# Shaping a nanobody against a RimI-like enzyme

The target was a RimI-like ribosomal protein S18 acetylase from Alphaproteobacteria, possibly just one domain of it. The site lay mostly on two helices and their neighboring loops.

Target sequence: MPEAITTRRLTRETAGLLENIADEVFDDEISVQRLKAYLESPGHLMILAVCGKQVIGQIAAYVHRHPDQASDVYIDNLGVAPPFQRRGVARRLVDEVLAWGKTLGCDQAWVVTDPENHAARALYEGRGAAAEPIVMFSYKL

Starting nanobody: QVQLVESGGALVQPGGSLRLSCAASGFISDFFVMRWYRQAPGKEREWVAGMYSGSTYSSYEDSVKGRFTISRDDARNTVYLQMNSLKPEDTAVYYCNVQDDGSYWGQGTQVTVSS

Modelled complex:
């Protein structure tokens, strides 16, 4: 039987799944020190897509709380290993983050991507997102 | 400073079982990963199994899945590798690794599977 793809939230209890990660799911190797800090910070969500005990996809999101506006969800990162692309994994991960935001009372979710990243744009637009042009400024610290 | 001491390596016949132990001393933070690696003669060291402190999930290299089990005894500050259905291909020096902010290695323990 082909192994099913399931999703699991990243917690201290599920962190052991990160010992077996497919290529290109994360941008770099997991640092135990950074992972500890990440798990101790409130307002983060990471959902792992798992096939045969291997992590083959992830989505990372944050809740932004505001004193004068409703909360929102920011989708920070999304990665799916190439052999598992175009199989609905990314769509499922996005849907789970959107559902999480709704349970927290958030009134929107947003994500940014390179204008020329046609695959990401198709994914988000296919899930009902409206695209807006913006300018990103960055500072070196 | 963390020190790791492996034990339990032995000569065993194919199909047999062994339990390796890795005793840790010194300070380890409340969040760390425990791993077993092995190195066969003439080969590079390879990851065998891993688990994070507090996690209910363990991960295994494909060739050992279903045969090996990593576990921990918090009271004894000891990590174990239970090895069942051993094969000649499992012959190697087995190393314990613990990683928190630093990375710590034991000296290794020899496992030989031979008829």
């Amino acid at each position: 039987m082909p192994e099913a793809i399931t999703t699991r939230r990243l917690t201290r209890e599920t962190a052991g799944l990160l010992e077996n990660i497919a290529d290109e799911v994360f941008d770099d190797e997991i640092s135990v020190q950074r992972l500890k800090a990440y798990l101790e910070s409130p307002g983060h969500l990471m959902i792992l897509a798992v096939c045969g005990k291997q992590v083959i996809g992830q989505i990372a999101a944050y809740v932004h709380r505001h004193p004068d506006q409703a909360s929102d969800v920011y989708i920070d990162n999304l990665g799916v290993a190439p052999p598992f692309q175009r199989r609905g994994v990314a769509r499922r991960l996005v849907d789970e983050v959107l559902a999480w935001g709704k349970t927290l009372g958030c009134d929107q979710a947003w994500v940014v991507t390179d204008p020329e990243n046609h695959a990401a744009r198709a994914l988000y637009e296919g899930r009902g997102a409206a695209a807006e042009p913006i300018v990103m400024f960055s500072y070196k610290l | 400073q963390v020190q790791l001491v492996e034990s339990g390596g032995a000569l065993v016949q194919p199909g047999g079982s062994l339990r390796l132990s890795c005793a840790a001393s010194g300070f380890i933070s409340d969040f760390f990963v425990m791993r077993w690696y092995r190195q066969a003669p003439g080969k590079e060291r390879e990851w065998v199994a891993g688990m994070y402190s507090g996690s209910t999930y363990s991960s295994y290299e494909d060739s050992v899945k279903g045969r090996f089990t990593i576990s921990r005894d918090d009271a004894r500050n000891t990590v174990y590798l239970q090895m069942n259905s051993l094969k000649p291909e499992d012959t190697a020096v087995y190393y314990c690794n613990v990683q928190d902010d630093g990375s710590y290695w034991g000296q290794g323990t020899q496992v030989t599977v031979s008829s």

Nothing here was made or tested, and all structures and binding effects are predictions. Numbering runs sequentially along each chain, without an antibody scheme. Each variant was built on the baseline, the best design up to that point.

## The contacts around the target's Glu19

The first variant changed binder glycine 50 to arginine and tyrosine 52 to phenylalanine. Gly50 had grazed the target's Glu19, while Tyr52 lay against Ala15, Gly16, Glu19 and Leu35. The predicted effect on affinity was severely detrimental. No reliable pose emerged, perhaps because arginine crowded the site or the tyrosine hydroxyl was missed.

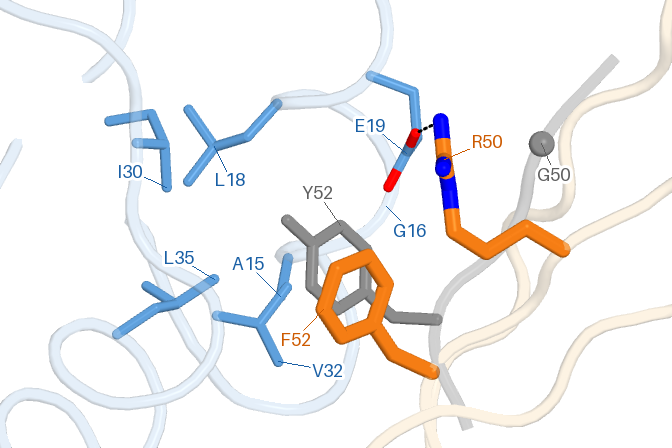
Tyrosine 52 to phenylalanine and glycine 50 to arginine near target Ala15, Glu19 and Leu35, with old side chains gray, new ones orange and target residues blue. Here and below, any dashes link polar atoms that lie close in one sampled model; some don't hold up in repeat predictions, and the text doesn't count them.

Next came serine 59 to threonine and aspartate 101 to leucine. Ser59 had touched the target's Glu19 and hydrogen-bonded to its Gly16 backbone, and Asp101 had rested on Gln33. The pair seemed to diminish predicted affinity sharply. With the binder's placement uncertain, neither mutation could be singled out.

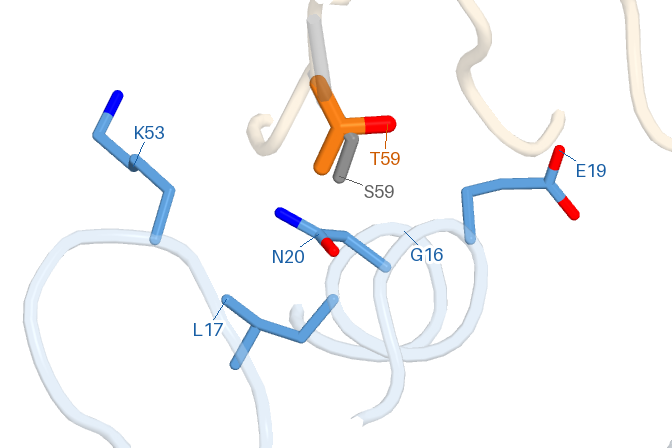
Serine 59 to threonine beside target Gly16, Glu19 and Asn20.

Tyrosine 52 to phenylalanine was then paired with phenylalanine 32 to serine, at a binder position that only brushed the target's Val32. The modelled hold loosened greatly, and no dependable pose remained. Removing an aromatic ring may have unsettled CDR1, though the lost hydroxyl was again a suspect.

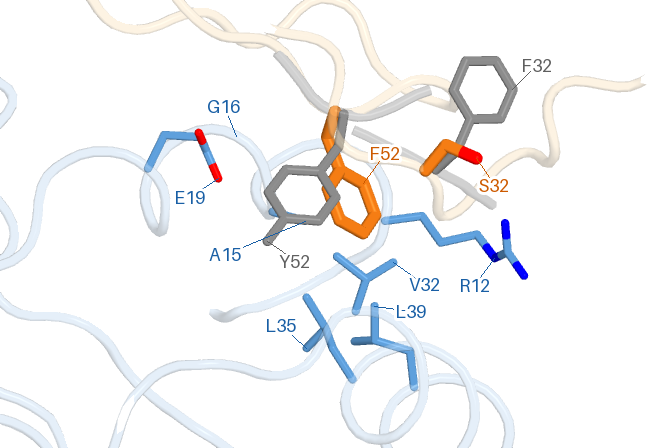
Tyrosine 52 to phenylalanine and phenylalanine 32 to serine, overlaid on the baseline pose near target Glu19, Val32 and Leu35.

Another variant took arginine 35 to valine and glycine 54 to glutamine. The binder's Arg35 had formed a salt bridge with target Glu19, while Gly54 skimmed Arg12 and Glu13. Computed affinity was far lower than the baseline's. The pose was unresolved, plausibly because valine cannot offset the glutamate's charge.

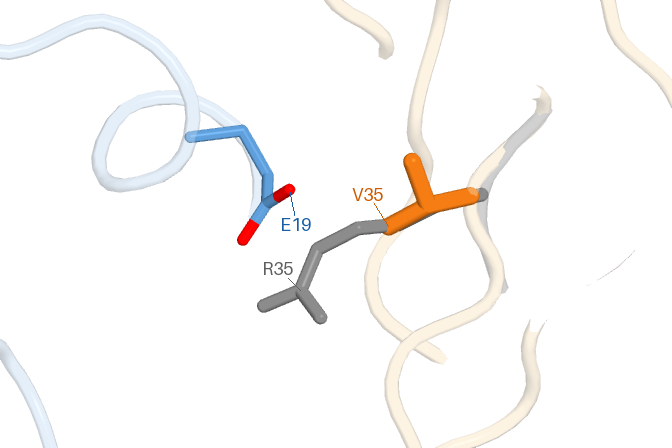
Arginine 35 to valine, overlaid on the baseline pose beside target Glu19.

## The surface around the target's Arg12 and Glu13

Methionine 51 to histidine came with serine 55 to arginine. Met51 had hardly reached the target's Glu19, but Ser55 hydrogen-bonded to the backbone at Glu13 and Gly16. For predicted binding, this was highly detrimental. No convincing complex formed, and a long arginine may be unable to nestle against backbone as serine does.

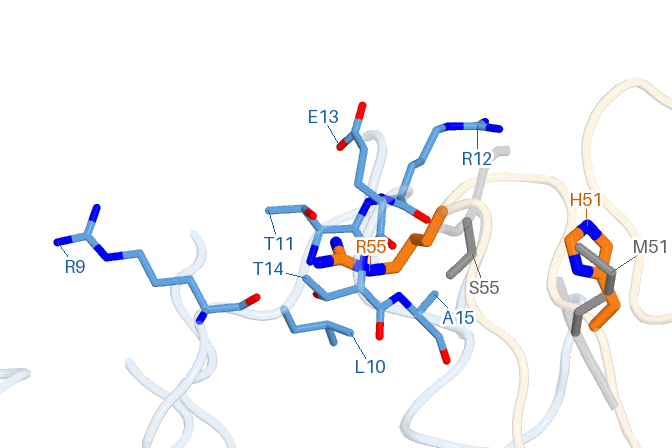
Serine 55 to arginine and methionine 51 to histidine, overlaid on the baseline pose near target Arg12, Glu13 and Thr14.

The following variant combined serine 55 to glutamate with phenylalanine 31 to tyrosine. Phe31 had nestled among the target's Arg12, Val32, Leu35, Lys36 and Leu39. The expected effect on affinity was very harmful, with no trustworthy pose. Tyrosine may have pushed a hydroxyl into a greasy patch, while glutamate could not donate serine's hydrogen bond.

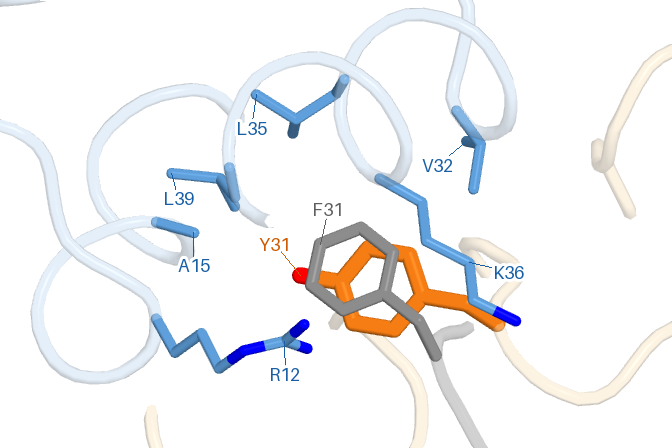
Phenylalanine 31 to tyrosine among target Arg12, Val32, Leu35 and Leu39.

Glycine 54 to arginine was tried with aspartate 100 to asparagine. Both old residues were peripheral, Gly54 by the target's Arg12 and Glu13, and Asp100 by Val32 and Gln33. The mutations appeared to cut modelled affinity steeply. The binder had no clear placement, which such faint contacts do not explain.

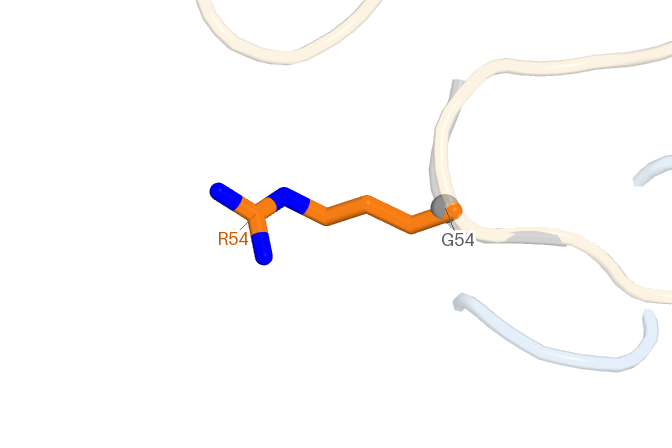
Glycine 54 to arginine, with no target residue near enough to draw.

Serine 29, which grazed the target's Lys36, became phenylalanine, while serine 55, the backbone partner of Glu13 and Gly16, became aspartate. The predicted grip loosened drastically, leaving the pose uncertain. Position 55 seemed unsuited to charged residues of either sign, although each had arrived with a second mutation.

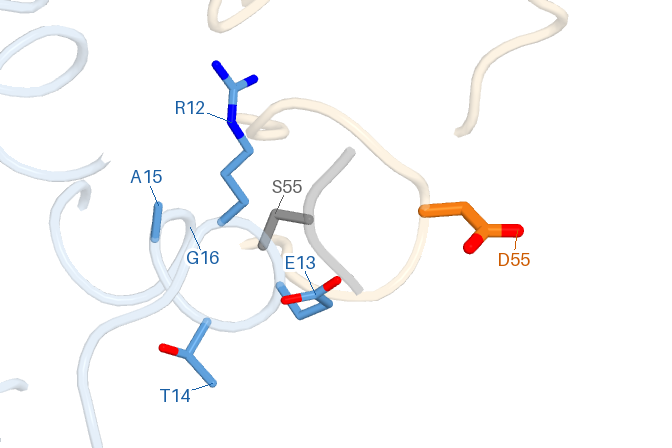
Serine 55 to aspartate, overlaid on the baseline pose near target Glu13 and Gly16.

The same two lightly engaged positions beside the target's Lys36 and Arg12 were revisited with serine 29 to threonine and glycine 54 to proline. Computed affinity was lower than the baseline's, though the fall was less extreme. The pose was again unreliable. The CDR2 turn may need a backbone shape that glycine adopts most easily.

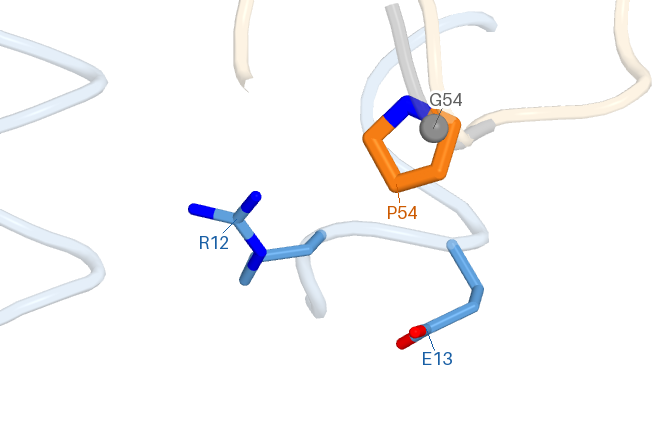
Glycine 54 to proline next to target Arg12 and Glu13.

## The aromatic side chains of CDR2 and CDR1

Tyrosine 52 to tryptophan was combined with serine 59 to tyrosine, changing two binder residues that touched the target's Gly16 and Glu19. For predicted binding this was beneficial, and the variant became the baseline.

Trp52 kept the tyrosine's contacts, reached target Val32 and hydrogen-bonded to Glu19. Tyr59 gave up the Gly16 bond but lay against Glu19, Asn20 and Lys53, hydrogen-bonding to the Lys53 backbone. Elsewhere, binder Trp47 bonded to Glu19, Ser58 bonded to Lys53, and Phe31 reached Ala15. The binder lost Asp30's salt bridge to Lys36, Val33's contact with Glu19 and Ser55's bond to Glu13. Broader packing and extra donors around Glu19 probably outweighed those losses.

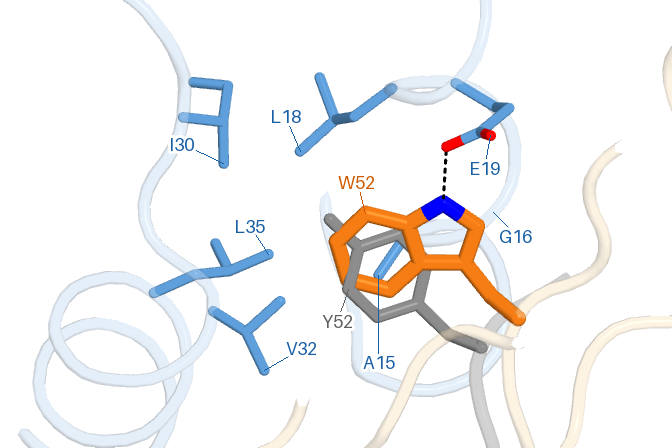
Tyrosine 52 to tryptophan among target Ala15, Gly16, Glu19, Val32 and Leu35.

Those two positions, with their contacts from target Ala15 to Lys53, then underwent tryptophan 52 to phenylalanine and tyrosine 59 to serine. The predicted effect on affinity was strongly detrimental. Phe52 still packed against the site, but without the Val32 contact or the Glu19 bond. Ser59 returned to Gly16, and Trp47 let go of Glu19. Some starting contacts reappeared, but apparently could not compensate for the glutamate's lost partners.

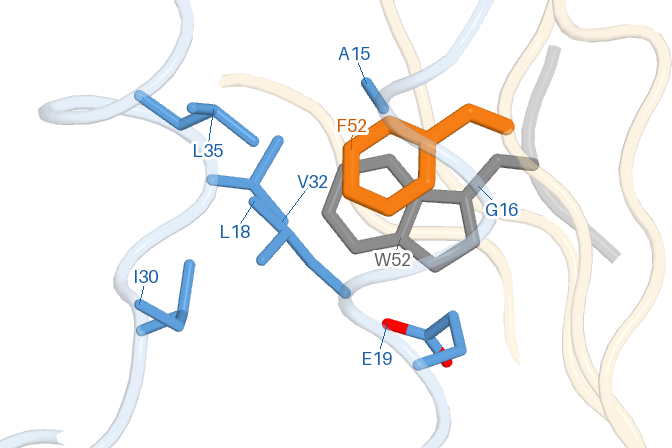
Tryptophan 52 to phenylalanine near target Glu19, Val32 and Leu35.

Back on the Trp52 and Tyr59 baseline, aspartate 30 to glutamine accompanied phenylalanine 31 to tyrosine. Asp30 by then formed a salt bridge with the target's Arg12, and Phe31 filled the patch around Leu35. The pair seemed to reduce expected affinity greatly, and no credible pose was found. Either the lost charge or the added hydroxyl could have been responsible.

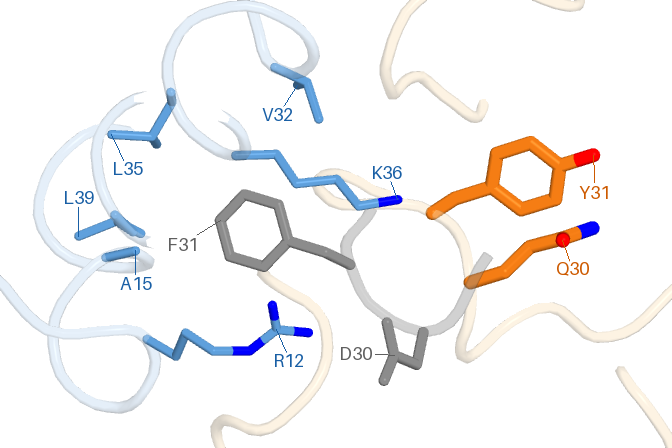
Phenylalanine 31 to tyrosine and aspartate 30 to glutamine, overlaid on the baseline pose near target Arg12, Leu35 and Lys36.

## The rim and center of the site

The next mutations were tyrosine 57 to tryptophan and serine 58 to threonine. Tyr57 had hydrogen-bonded to the target's Arg8 and touched Leu17, while Ser58 bonded through its backbone to Lys53. The modelled hold tightened, and both were carried forward. Trp57 traded the hydrogen bond for packing across Arg8, Thr14, Gly16, Leu17 and Lys53. Thr58 kept its backbone bond, and binder Asp101 gained a salt bridge to Lys36. The larger ring was a likely contributor, though it was never tried alone.

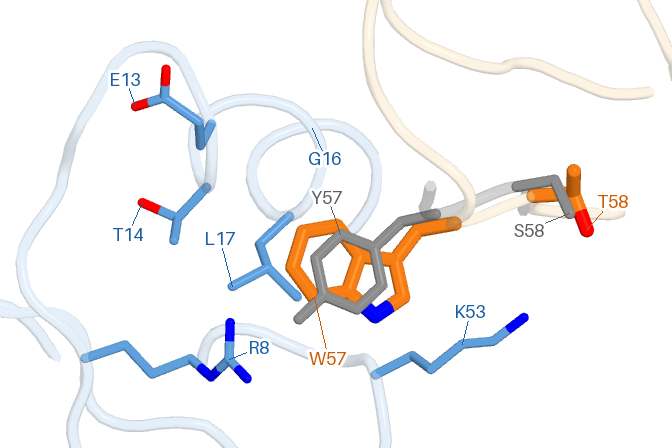
Tyrosine 57 to tryptophan and serine 58 to threonine near target Arg8, Leu17 and Lys53.

Threonine 56 to proline followed, with aspartate 100 to serine. Thr56 no longer had a lasting target contact, and Asp100 only skimmed Val32 and Gln33. Predicted affinity was higher, making this the new baseline. Pro56 brushed target Glu13, and Ser100 remained peripheral. Binder Ser55 regained backbone bonds to Glu13 and Gly16, while Gln99 left Val32 and Asp101 lost Lys36. Proline may have steadied CDR2, but the contacts do not settle the cause.

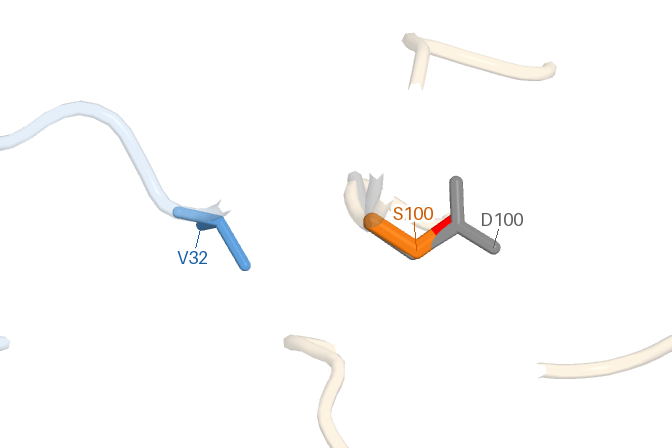
Aspartate 100 to serine near target Val32.

Glycine 50 to aspartate was paired with tryptophan 52 to tyrosine. Gly50 sat just within reach of the target's Glu19, to which Trp52 hydrogen-bonded while spanning both helices. For computed binding, this was severely detrimental, and the pose became uncertain. Tyrosine had been workable at the start, which casts suspicion on the new negative charge beside Glu19, though the smaller ring may also have mattered.

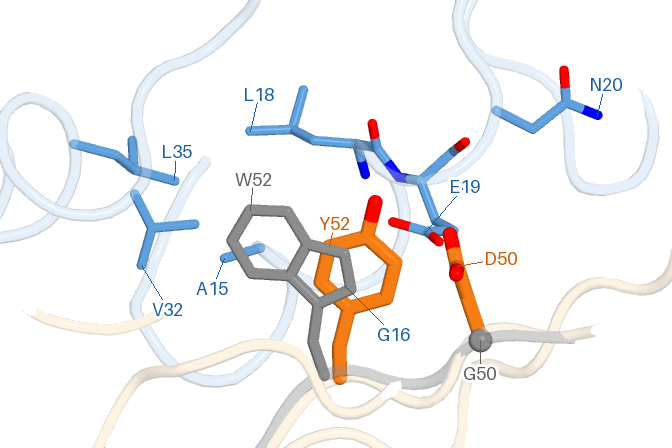
Tryptophan 52 to tyrosine and glycine 50 to aspartate, overlaid on the baseline pose near target Glu19, Asn20 and Val32.

## What this target wants

The best design carried Trp52, Pro56, Trp57, Thr58, Tyr59 and Ser100. It was predicted to bind far better than the start, with a confidently modelled interface.

Final nanobody: QVQLVESGGALVQPGGSLRLSCAASGFISDFFVMRWYRQAPGKEREWVAGMWSGSPWTYYEDSVKGRFTISRDDARNTVYLQMNSLKPEDTAVYYCNVQSDGSYWGQGTQVTVSS

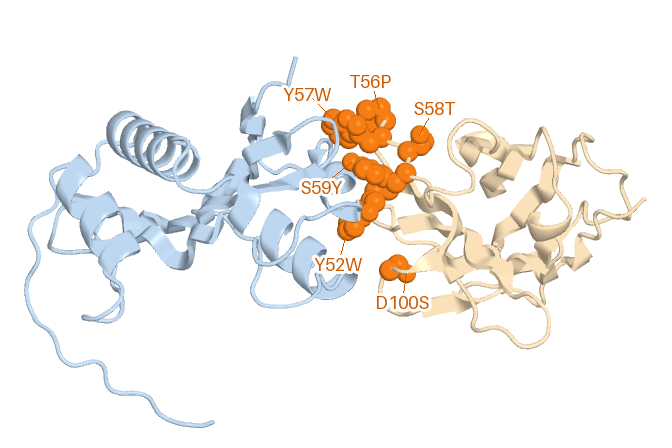
The final complex, with the target pale blue, the binder pale orange and side chains changed from the start as orange spheres.

The predictions favored surrounding the target's Glu19 with a positive charge at binder position 35 and hydrogen-bond donors from Trp47 and Trp52. They favored broad aromatics at 52, 57 and 59, with the backbone of 58 bonding to target Lys53. In CDR1, plain phenylalanine at 31 suited the hydrophobic patch, and aspartate at 30 paired with target Arg12. Position 55 appeared to need a small hydroxyl side chain against the target's backbone.

Because mutations came in pairs, the warnings are tentative. The predictions argued against charged residues at 50 or 55, tyrosine at 31, phenylalanine at 52, and giving up Arg35 or Gly54.